# Shaping a minibinder against a LysM domain-containing protein

The binder covers two helical stretches and their connecting loop on a LysM domain-containing protein from Actinomycetota. This surface mixes nonpolar side chains with charged ones, and the binder, a 63-residue miniprotein, meets it with two helices.

Target sequence: MLQIPILMFATFAVSTQQQSFAVESIARHALRAHSLWPVRESTQAVAVEIAKEFGIAPDRVIWNLWCTPNPNCLEPNTTARIEVRYGDLVAYASTRF

Starting binder sequence: HHMSPETRNQKEQDLKLVQFLKKFYRKKKKKTSDPGKISDIEDILEYLEKVEKRLIRELAEDQ

The two are predicted to dock like this:
């Protein structure tokens, strides 16, 4: 029956898309949390919360945050950037502080 | 004057994040017994409360 293969594909695509949305959501919101209170703990707290909301394992979320041109993110004209990984999925976000 | 819809959306998201961070640090404060660390957390909460009040005021002033 054509409906059964289509439903399985649609279910798989939604689940894969859900994980991709989670990684993108973490990148945006954890970076924004860092701008509001710029310590690693605030960034991690938001990443864990969003991972839980999307049903992905928080301990498998790996993120790295850096700033350019100045490694101190609080300097004028400095851009904060984040990379978030979950298995093979990756997302990026950037903002000025 | 009016803020753009994009700016309003960003401030609303910031407000939700600040409220989440306040909840996170309140929980951490309950689990902490070191008076120095409690004082540090209270300073963080005071700062976040100021940020929250500013965001609420800015969102309310948008007409």
């Amino acid at each position: 029956m054509l409906q059964i293969p289509i439903l399985m594909f649609a279910t798989f695509a939604v689940s894969t898309q859900q994980q991709s949305f989670a990684v993108e959501s973490i990148a945006r919101h954890a970076l924004r949390a860092h701008s509001l209170w710029p310590v690693r703990e605030s960034t991690q707290a938001v990443a864990v919360e969003i991972a839980k909301e999307f049903g992905i394992a928080p301990d498998r979320v790996i993120w790295n945050l850096w700033c350019t041109p100045n490694p101190n993110c609080l300097e004028p004209n400095t851009t904060a950037r984040i990379e978030v990984r979950y298995g093979d999925l990756v997302a990026y976000a950037s903002t000025r502080f | 004057h009016h803020m753009s819809p994009e700016t309003r959306n960003q401030k609303e998201q910031d407000l939700k994040l600040v409220q989440f961070l306040k909840k996170f640090y309140r929980k951490k404060k309950k689990k902490t017994s070191d008076p120095g660390k409690i004082s540090d957390i209270e300073d963080i909460l005071e700062y976040l409360e100021k940020v929250e009040k500013r965001l609420i005021r800015e969102l309310a002033e948008d007409q």

The target's first stretch presents His29, Arg32 and Leu36, the loop holds Trp37, and the second stretch presents Glu41, Ser42, Ala45, Val46 and Glu49. Binder helix 1 spans both stretches, while helix 2 lies beside Trp37.

All structures and effects on binding described here are computed estimates, untested by experiment. Each mutant is compared with its parent, the best design up to that point.

## 1. D14Y, F24Y and Y47W

Given D14Y, F24Y and Y47W, binding is expected to be greatly diminished. In the parent, binder Asp14 forms a salt bridge with target Arg32, Phe24 rests against target Glu41 and Ala45, and Tyr47 hydrogen-bonds to the backbone of target Leu36. The mutant cannot be placed reliably on the target. Losing the aspartate's charge and the tyrosine's hydroxyl may both matter, but the three effects cannot be separated. The parent stays.

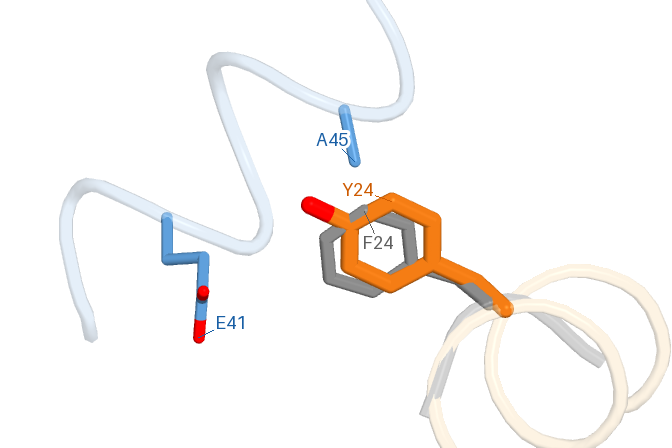
F24Y is overlaid on the parent's pose near target Glu41 and Ala45, with the old side chain gray, the new one orange and target residues blue. These views use one predicted model apiece and draw its polar contacts as dashes; the text follows the consensus of the predictions, so the two can differ.

## 2. K37E

As I read the prediction, K37E is a gain for binding. Binder position 37 lies on helix 2, where neither lysine nor glutamate makes lasting contact with the target. Reversing the charge might help the binder's fold or overall electrostatics, but the contacts offer no explanation. This mutant becomes the parent.

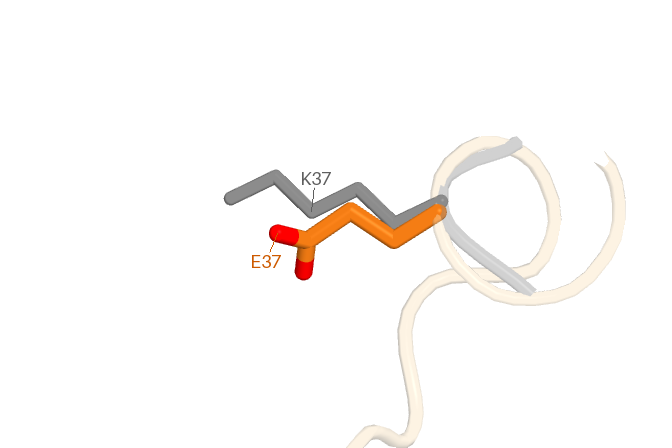
K37E is shown with no target residue near enough to draw.

## 3. Q10W

The mutation modeled here is Q10W, and it appears to impair binding. Binder Gln10, early in helix 1, lies against target Arg32, and so does the tryptophan. The contacts leave the loss unexplained, although a flexible polar side chain may suit this charged neighbor better than a bulky ring. Gln10 is kept.

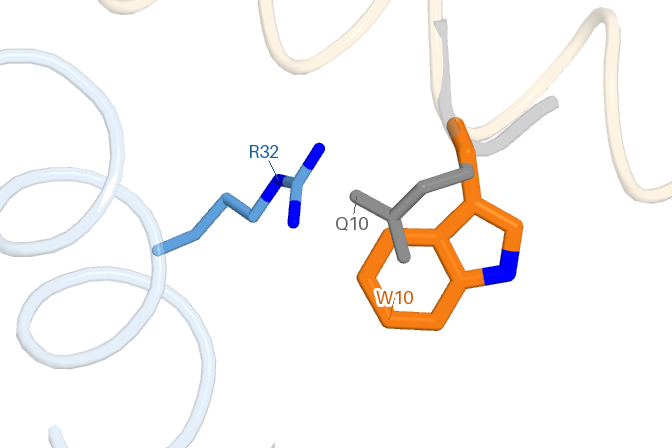
Q10W is shown beside target Arg32.

## 4. Q13R, F20M and F24Y

After Q13R, F20M and F24Y, predicted affinity is much lower. Binder Phe20 covers target Ala45, Val46 and Glu49, whereas methionine only grazes that helix. Binder Tyr24 preserves the old ring's contacts and adds a hydrogen bond to target Glu41, and position 13 merely brushes target His29 before and after. Looser packing at position 20 is a plausible cause, though it is not isolated. None of these mutations is kept.

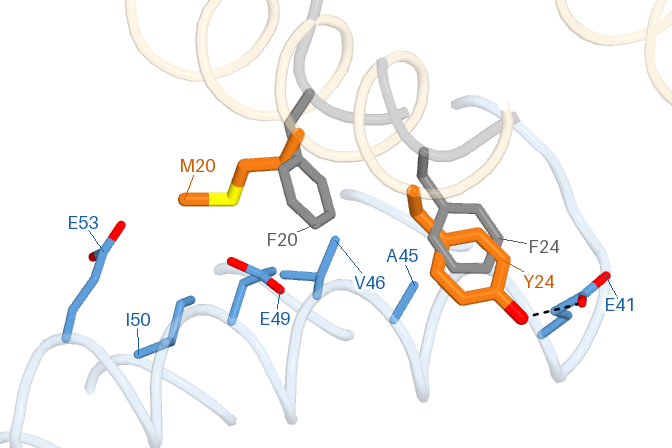
F20M and F24Y are shown with target Glu41, Ala45, Val46, Glu49, Ile50 and Glu53.

## 5. Q10N, L17A and L21V

For Q10N, L17A and L21V, the computed verdict is binding greatly weakened relative to the parent. Binder Gln10 normally meets target Arg32, Leu17 sits among target Arg32, Leu36 and Val46, and Leu21 meets target Ser42. The mutant has no dependable bound arrangement. All three side chains become shorter, which probably leaves this face of helix 1 underfilled. The parent stands.

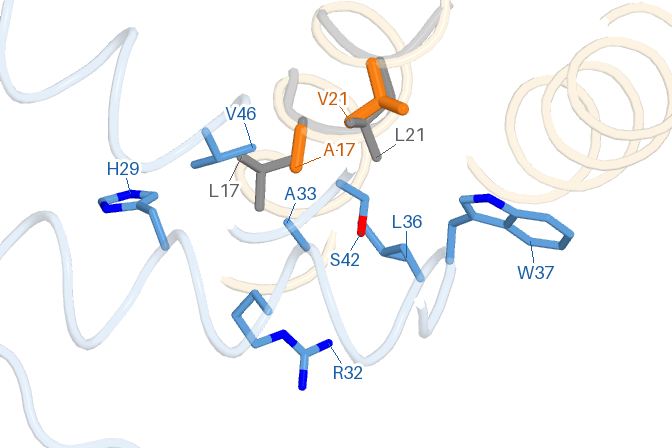
L17A and L21V are overlaid on the parent's pose among target His29, Arg32, Ala33, Leu36, Trp37, Ser42 and Val46.

## 6. F20K

Given F20K, the model expects sharply diminished binding. The binder's new lysine forms a salt bridge with target Glu53 but gives up the ring's packing against Ala45, Val46 and Glu49. Nearby, binder Leu21 gains target Val46 while Val18 loses target Leu36. This single mutation suggests that an ion pair is a poor substitute for broad nonpolar coverage here. Phe20 stays.

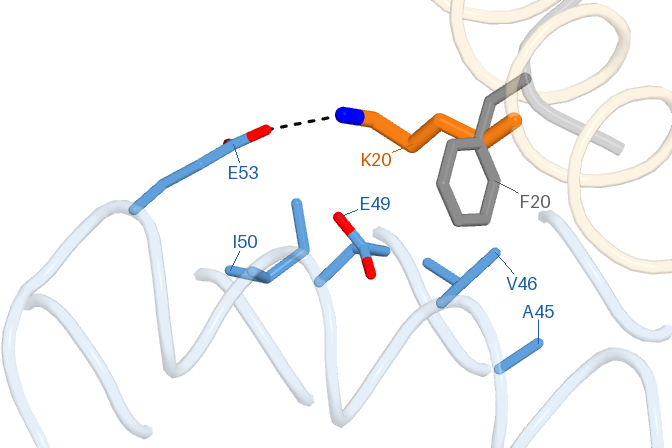
F20K is shown with target Ala45, Val46, Glu49, Ile50 and Glu53.

## 7. F24E

The way I see it, F24E is a large predicted loss for binding. Binder Phe24 lies over target Glu41 and Ala45, and with glutamate there the model finds no convincing complex. The mutation removes an aromatic surface and would bring a negative charge toward Glu41, so lost packing and repulsion may both contribute. The parent is retained.

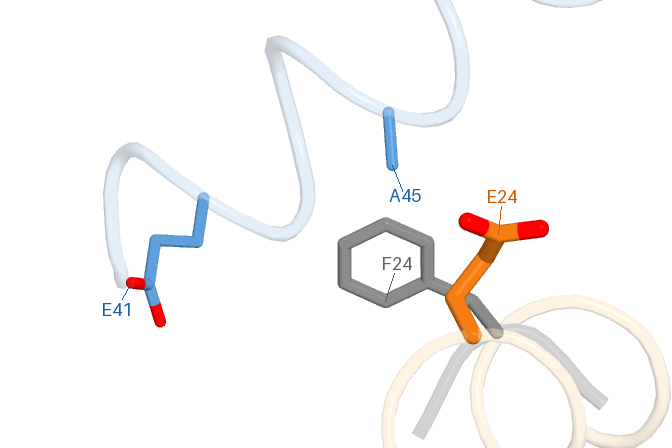
F24E is shown with target Glu41 and Ala45.

## 8. Y25H and I44M

Modeled together, Y25H and I44M appear to impair binding severely. Binder Tyr25 packs against and hydrogen-bonds to target Trp37 and Glu41, while the shorter histidine bonds to Ser42 instead. Binder position 44 touches Trp37 either way.

Binder Leu17 and Leu21 gain target Ala33, but Gln10 leaves target Arg32, and target Leu36 loses both its packing with Asp14 and its backbone hydrogen bond with Tyr47. The interface seems to shift, perhaps for want of the tyrosine's reach. Neither mutation is kept.

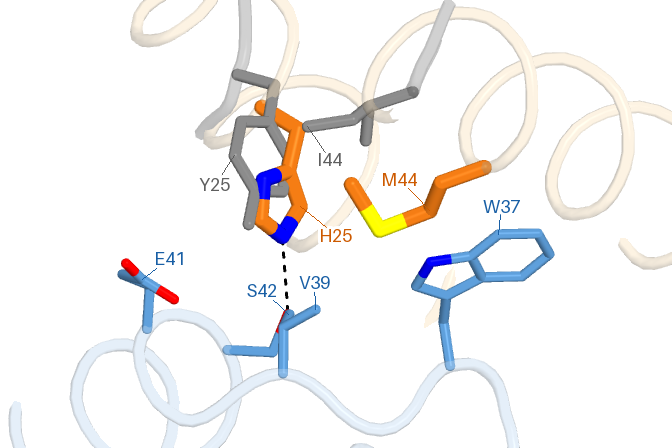
Y25H and I44M are shown with target Trp37, Val39, Glu41 and Ser42.

## 9. L21N

After L21N, computed affinity is far lower. Binder Leu21 sits against target Ser42, and the asparagine mutant has no trustworthy placement. The two side chains are similar in size, but an amide is costly to remove from water unless it finds well-placed hydrogen-bond partners. Asparagine may be unable to reach any here. Leu21 remains.

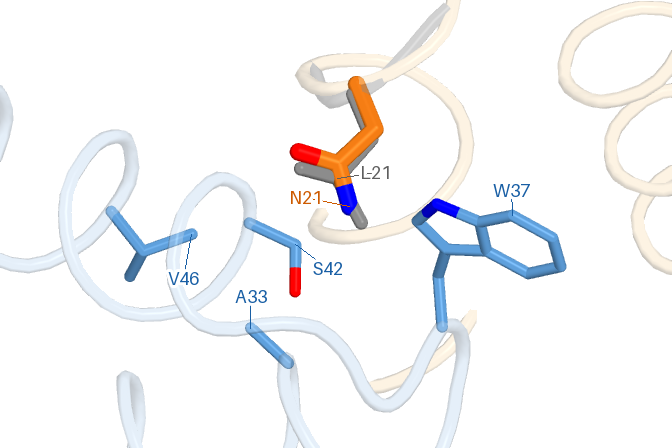
L21N is overlaid on the parent's pose near target Ala33, Trp37, Ser42 and Val46.

## 10. L17F and K28L

For L17F and K28L, the prediction is much weaker binding than the parent's. Binder Leu17 fits among target Arg32, Leu36 and Val46, and Lys28 forms a salt bridge with target Glu41. No reliable complex emerges for the mutant. Phenylalanine may crowd the first site, and leucine cannot pair with a charge at the second, so either could be responsible. Both are dropped.

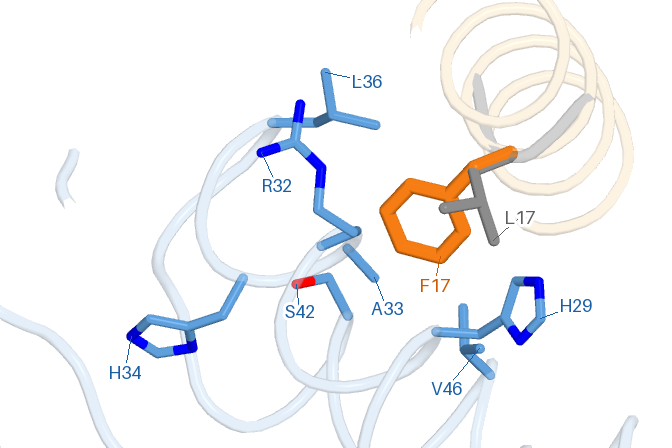
L17F is overlaid on the parent's pose among target His29, Arg32, Ala33, His34, Leu36, Ser42 and Val46.

## 11. Q13D, F20A and L21Q

Given Q13D, F20A and L21Q, binding is expected to diminish. Binder Ala20 retains only a faint touch on target Val46, and position 13 still just skims target His29. Binder Gln21 replaces leucine's packing with hydrogen bonds to target Ser42 and the Ala33 backbone.

Binder Leu17 trades target Val46 for Ala33, Lys23 pairs with target Glu49, and Phe24 gains target Ser42. Meanwhile Val18 loses target Leu36, and Tyr25 loses its hydrogen bond to target Glu41. The new polar contacts may partly offset the missing ring, but the parent stays.

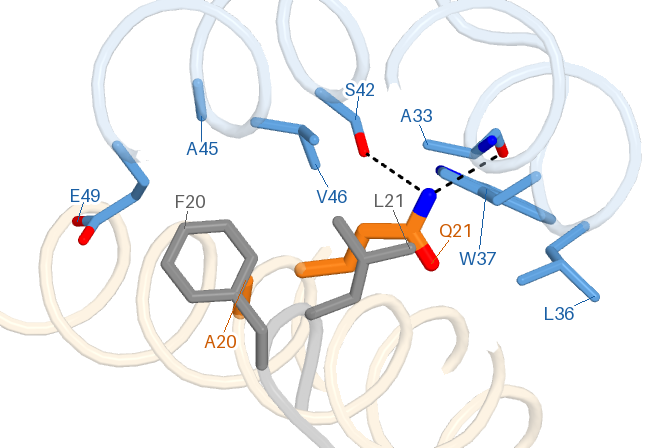
L21Q and F20A are shown with target Ala33, Leu36, Trp37, Ser42, Ala45, Val46 and Glu49.

## 12. I44T and V51L

I read I44T with V51L as a predicted gain for binding. On binder helix 2, threonine preserves position 44's contact with target Trp37, and Leu51 settles against target Leu36, which valine scarcely reaches. Binder Val18 loses its contact with Leu36, and Tyr25 its hydrogen bond to Trp37. Leucine's extra length is an appealing explanation, although neither mutation is tested alone. Both pass into the new parent.

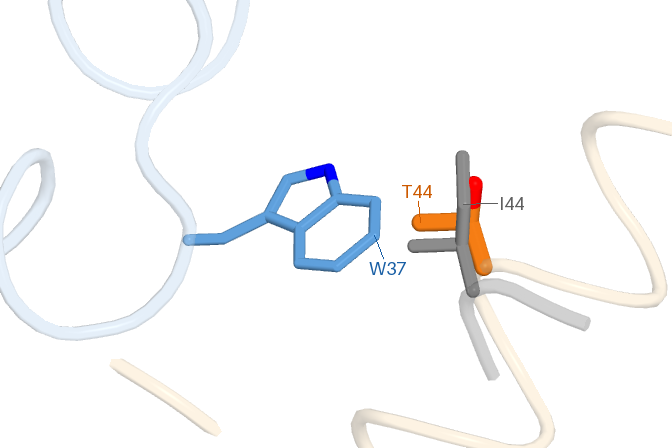
I44T is shown beside target Trp37.

## 13. Q13E, L17I and K27S

The mutations modeled here are Q13E, L17I and K27S, and they appear to leave binding about the same. Binder position 13 goes from grazing target His29 to a salt bridge with Arg28. Binder Ile17 keeps target Arg32 and Leu36 while exchanging Val46 for His29 and Ala33. Position 27 has no persistent partner in either form. An added salt bridge thus need not bring a net benefit, and the parent is unchanged.

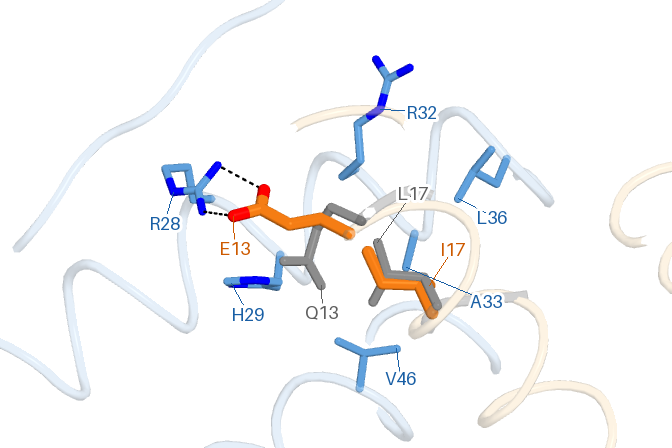
L17I and Q13E are shown with target Arg28, His29, Arg32, Ala33, Leu36 and Val46.

## 14. L21Q and F24A

After L21Q and F24A, modeled affinity is much lower. In the parent, binder Leu21 meets target Ser42 and Phe24 covers target Glu41 and Ala45; the mutant's position is uncertain. Gln21 is compatible with a defined complex in mutant 11, so suspicion falls on removing the ring at position 24, in line with mutant 7. Glutamine may still contribute, and neither mutation is kept.

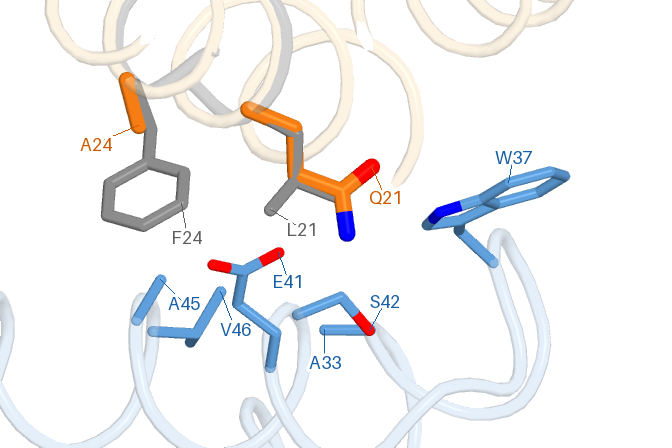
L21Q and F24A are overlaid on the parent's pose near target Ala33, Trp37, Glu41, Ser42, Ala45 and Val46.

## 15. D14R

For D14R, the computed call is binding severely weakened relative to the parent. Binder Asp14 forms a salt bridge with target Arg32 and touches Leu36, whereas the mutant yields no credible docking. Arginine would set two positive charges side by side, probably turning attraction into repulsion while adding bulk. Asp14 is retained.

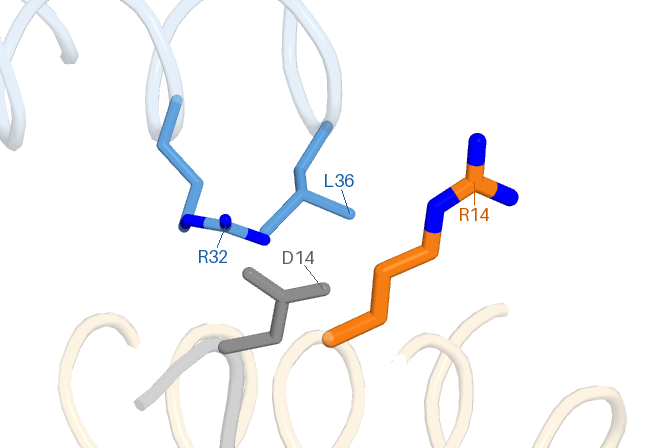
D14R is shown with target Arg32 and Leu36.

## 16. Q13V, L17I and L48F

Given Q13V, L17I and L48F, the model expects improved binding. Binder Phe48 rests against target Trp37, which leucine hardly reaches. Binder Ile17 exchanges target Val46 for Ala33, and position 13 stays at the fringe of target His29. Elsewhere, binder Leu21 picks up target Val46, Tyr25 moves its packing from target Trp37 to Ser42, and Leu51 loses target Leu36.

Since L17I also occurs in the roughly neutral mutant 13, the new aromatic contact is a reasonable candidate for the gain, though nothing isolates it. All three mutations are carried forward.

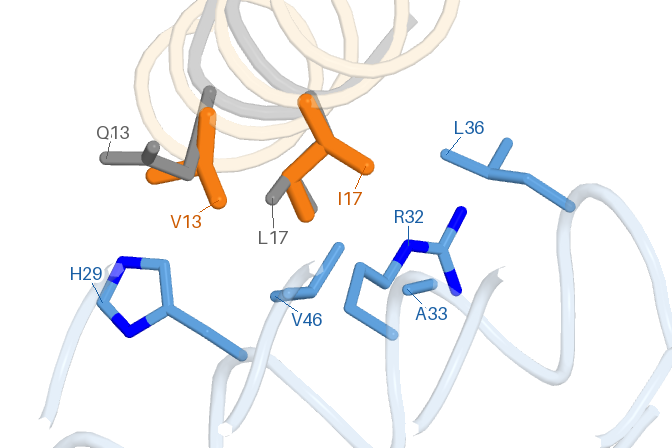
L17I and Q13V are shown with target His29, Arg32, Ala33, Leu36 and Val46.

## What this target wants from a binder

Mutant 16 is the best design overall, with far better predicted binding than the start. It carries Q13V, L17I, K37E, I44T, L48F and V51L.

Final binder sequence: HHMSPETRNQKEVDLKIVQFLKKFYRKKKKKTSDPGEISDIEDTLEYFEKLEKRLIRELAEDQ

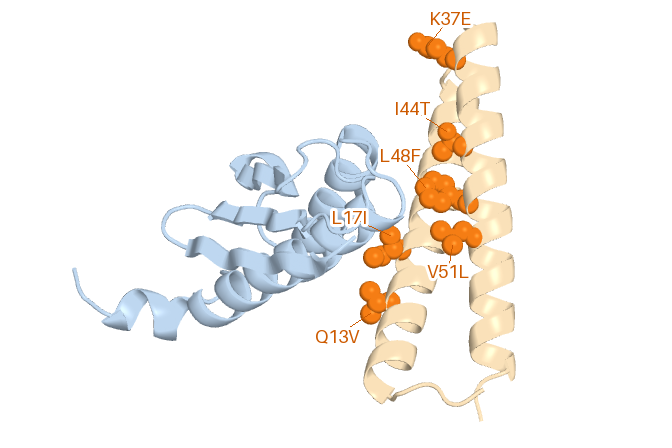
The whole final complex is shown with the target pale blue, the binder pale orange and side chains that differ from the start as orange spheres.

On binder helix 1, the predictions favor a nonpolar face bracketed by complementary charges: Asp14 against target Arg32 and, less directly tested, Lys28 against target Glu41. Between them they favor leucine or isoleucine at 17, leucine at 21, and phenylalanines at 20 and 24 over the target helix around Ala45. Binder Gln10 is preferred to tryptophan, and Tyr25 supplies a hydrogen bond to target Glu41.

On helix 2, they favor surrounding target Trp37 with Thr44, Tyr47 and Phe48, keeping Tyr47's hydrogen bond to the target backbone. Support for these, and for Val13 and Leu51, comes only from combined mutations, whereas binder Glu37 helps on its own without a lasting target contact.

The predictions argue against placing like charges opposite target Arg32 or Glu41, shrinking the central nonpolar side chains, or trading their packing for new polar contacts.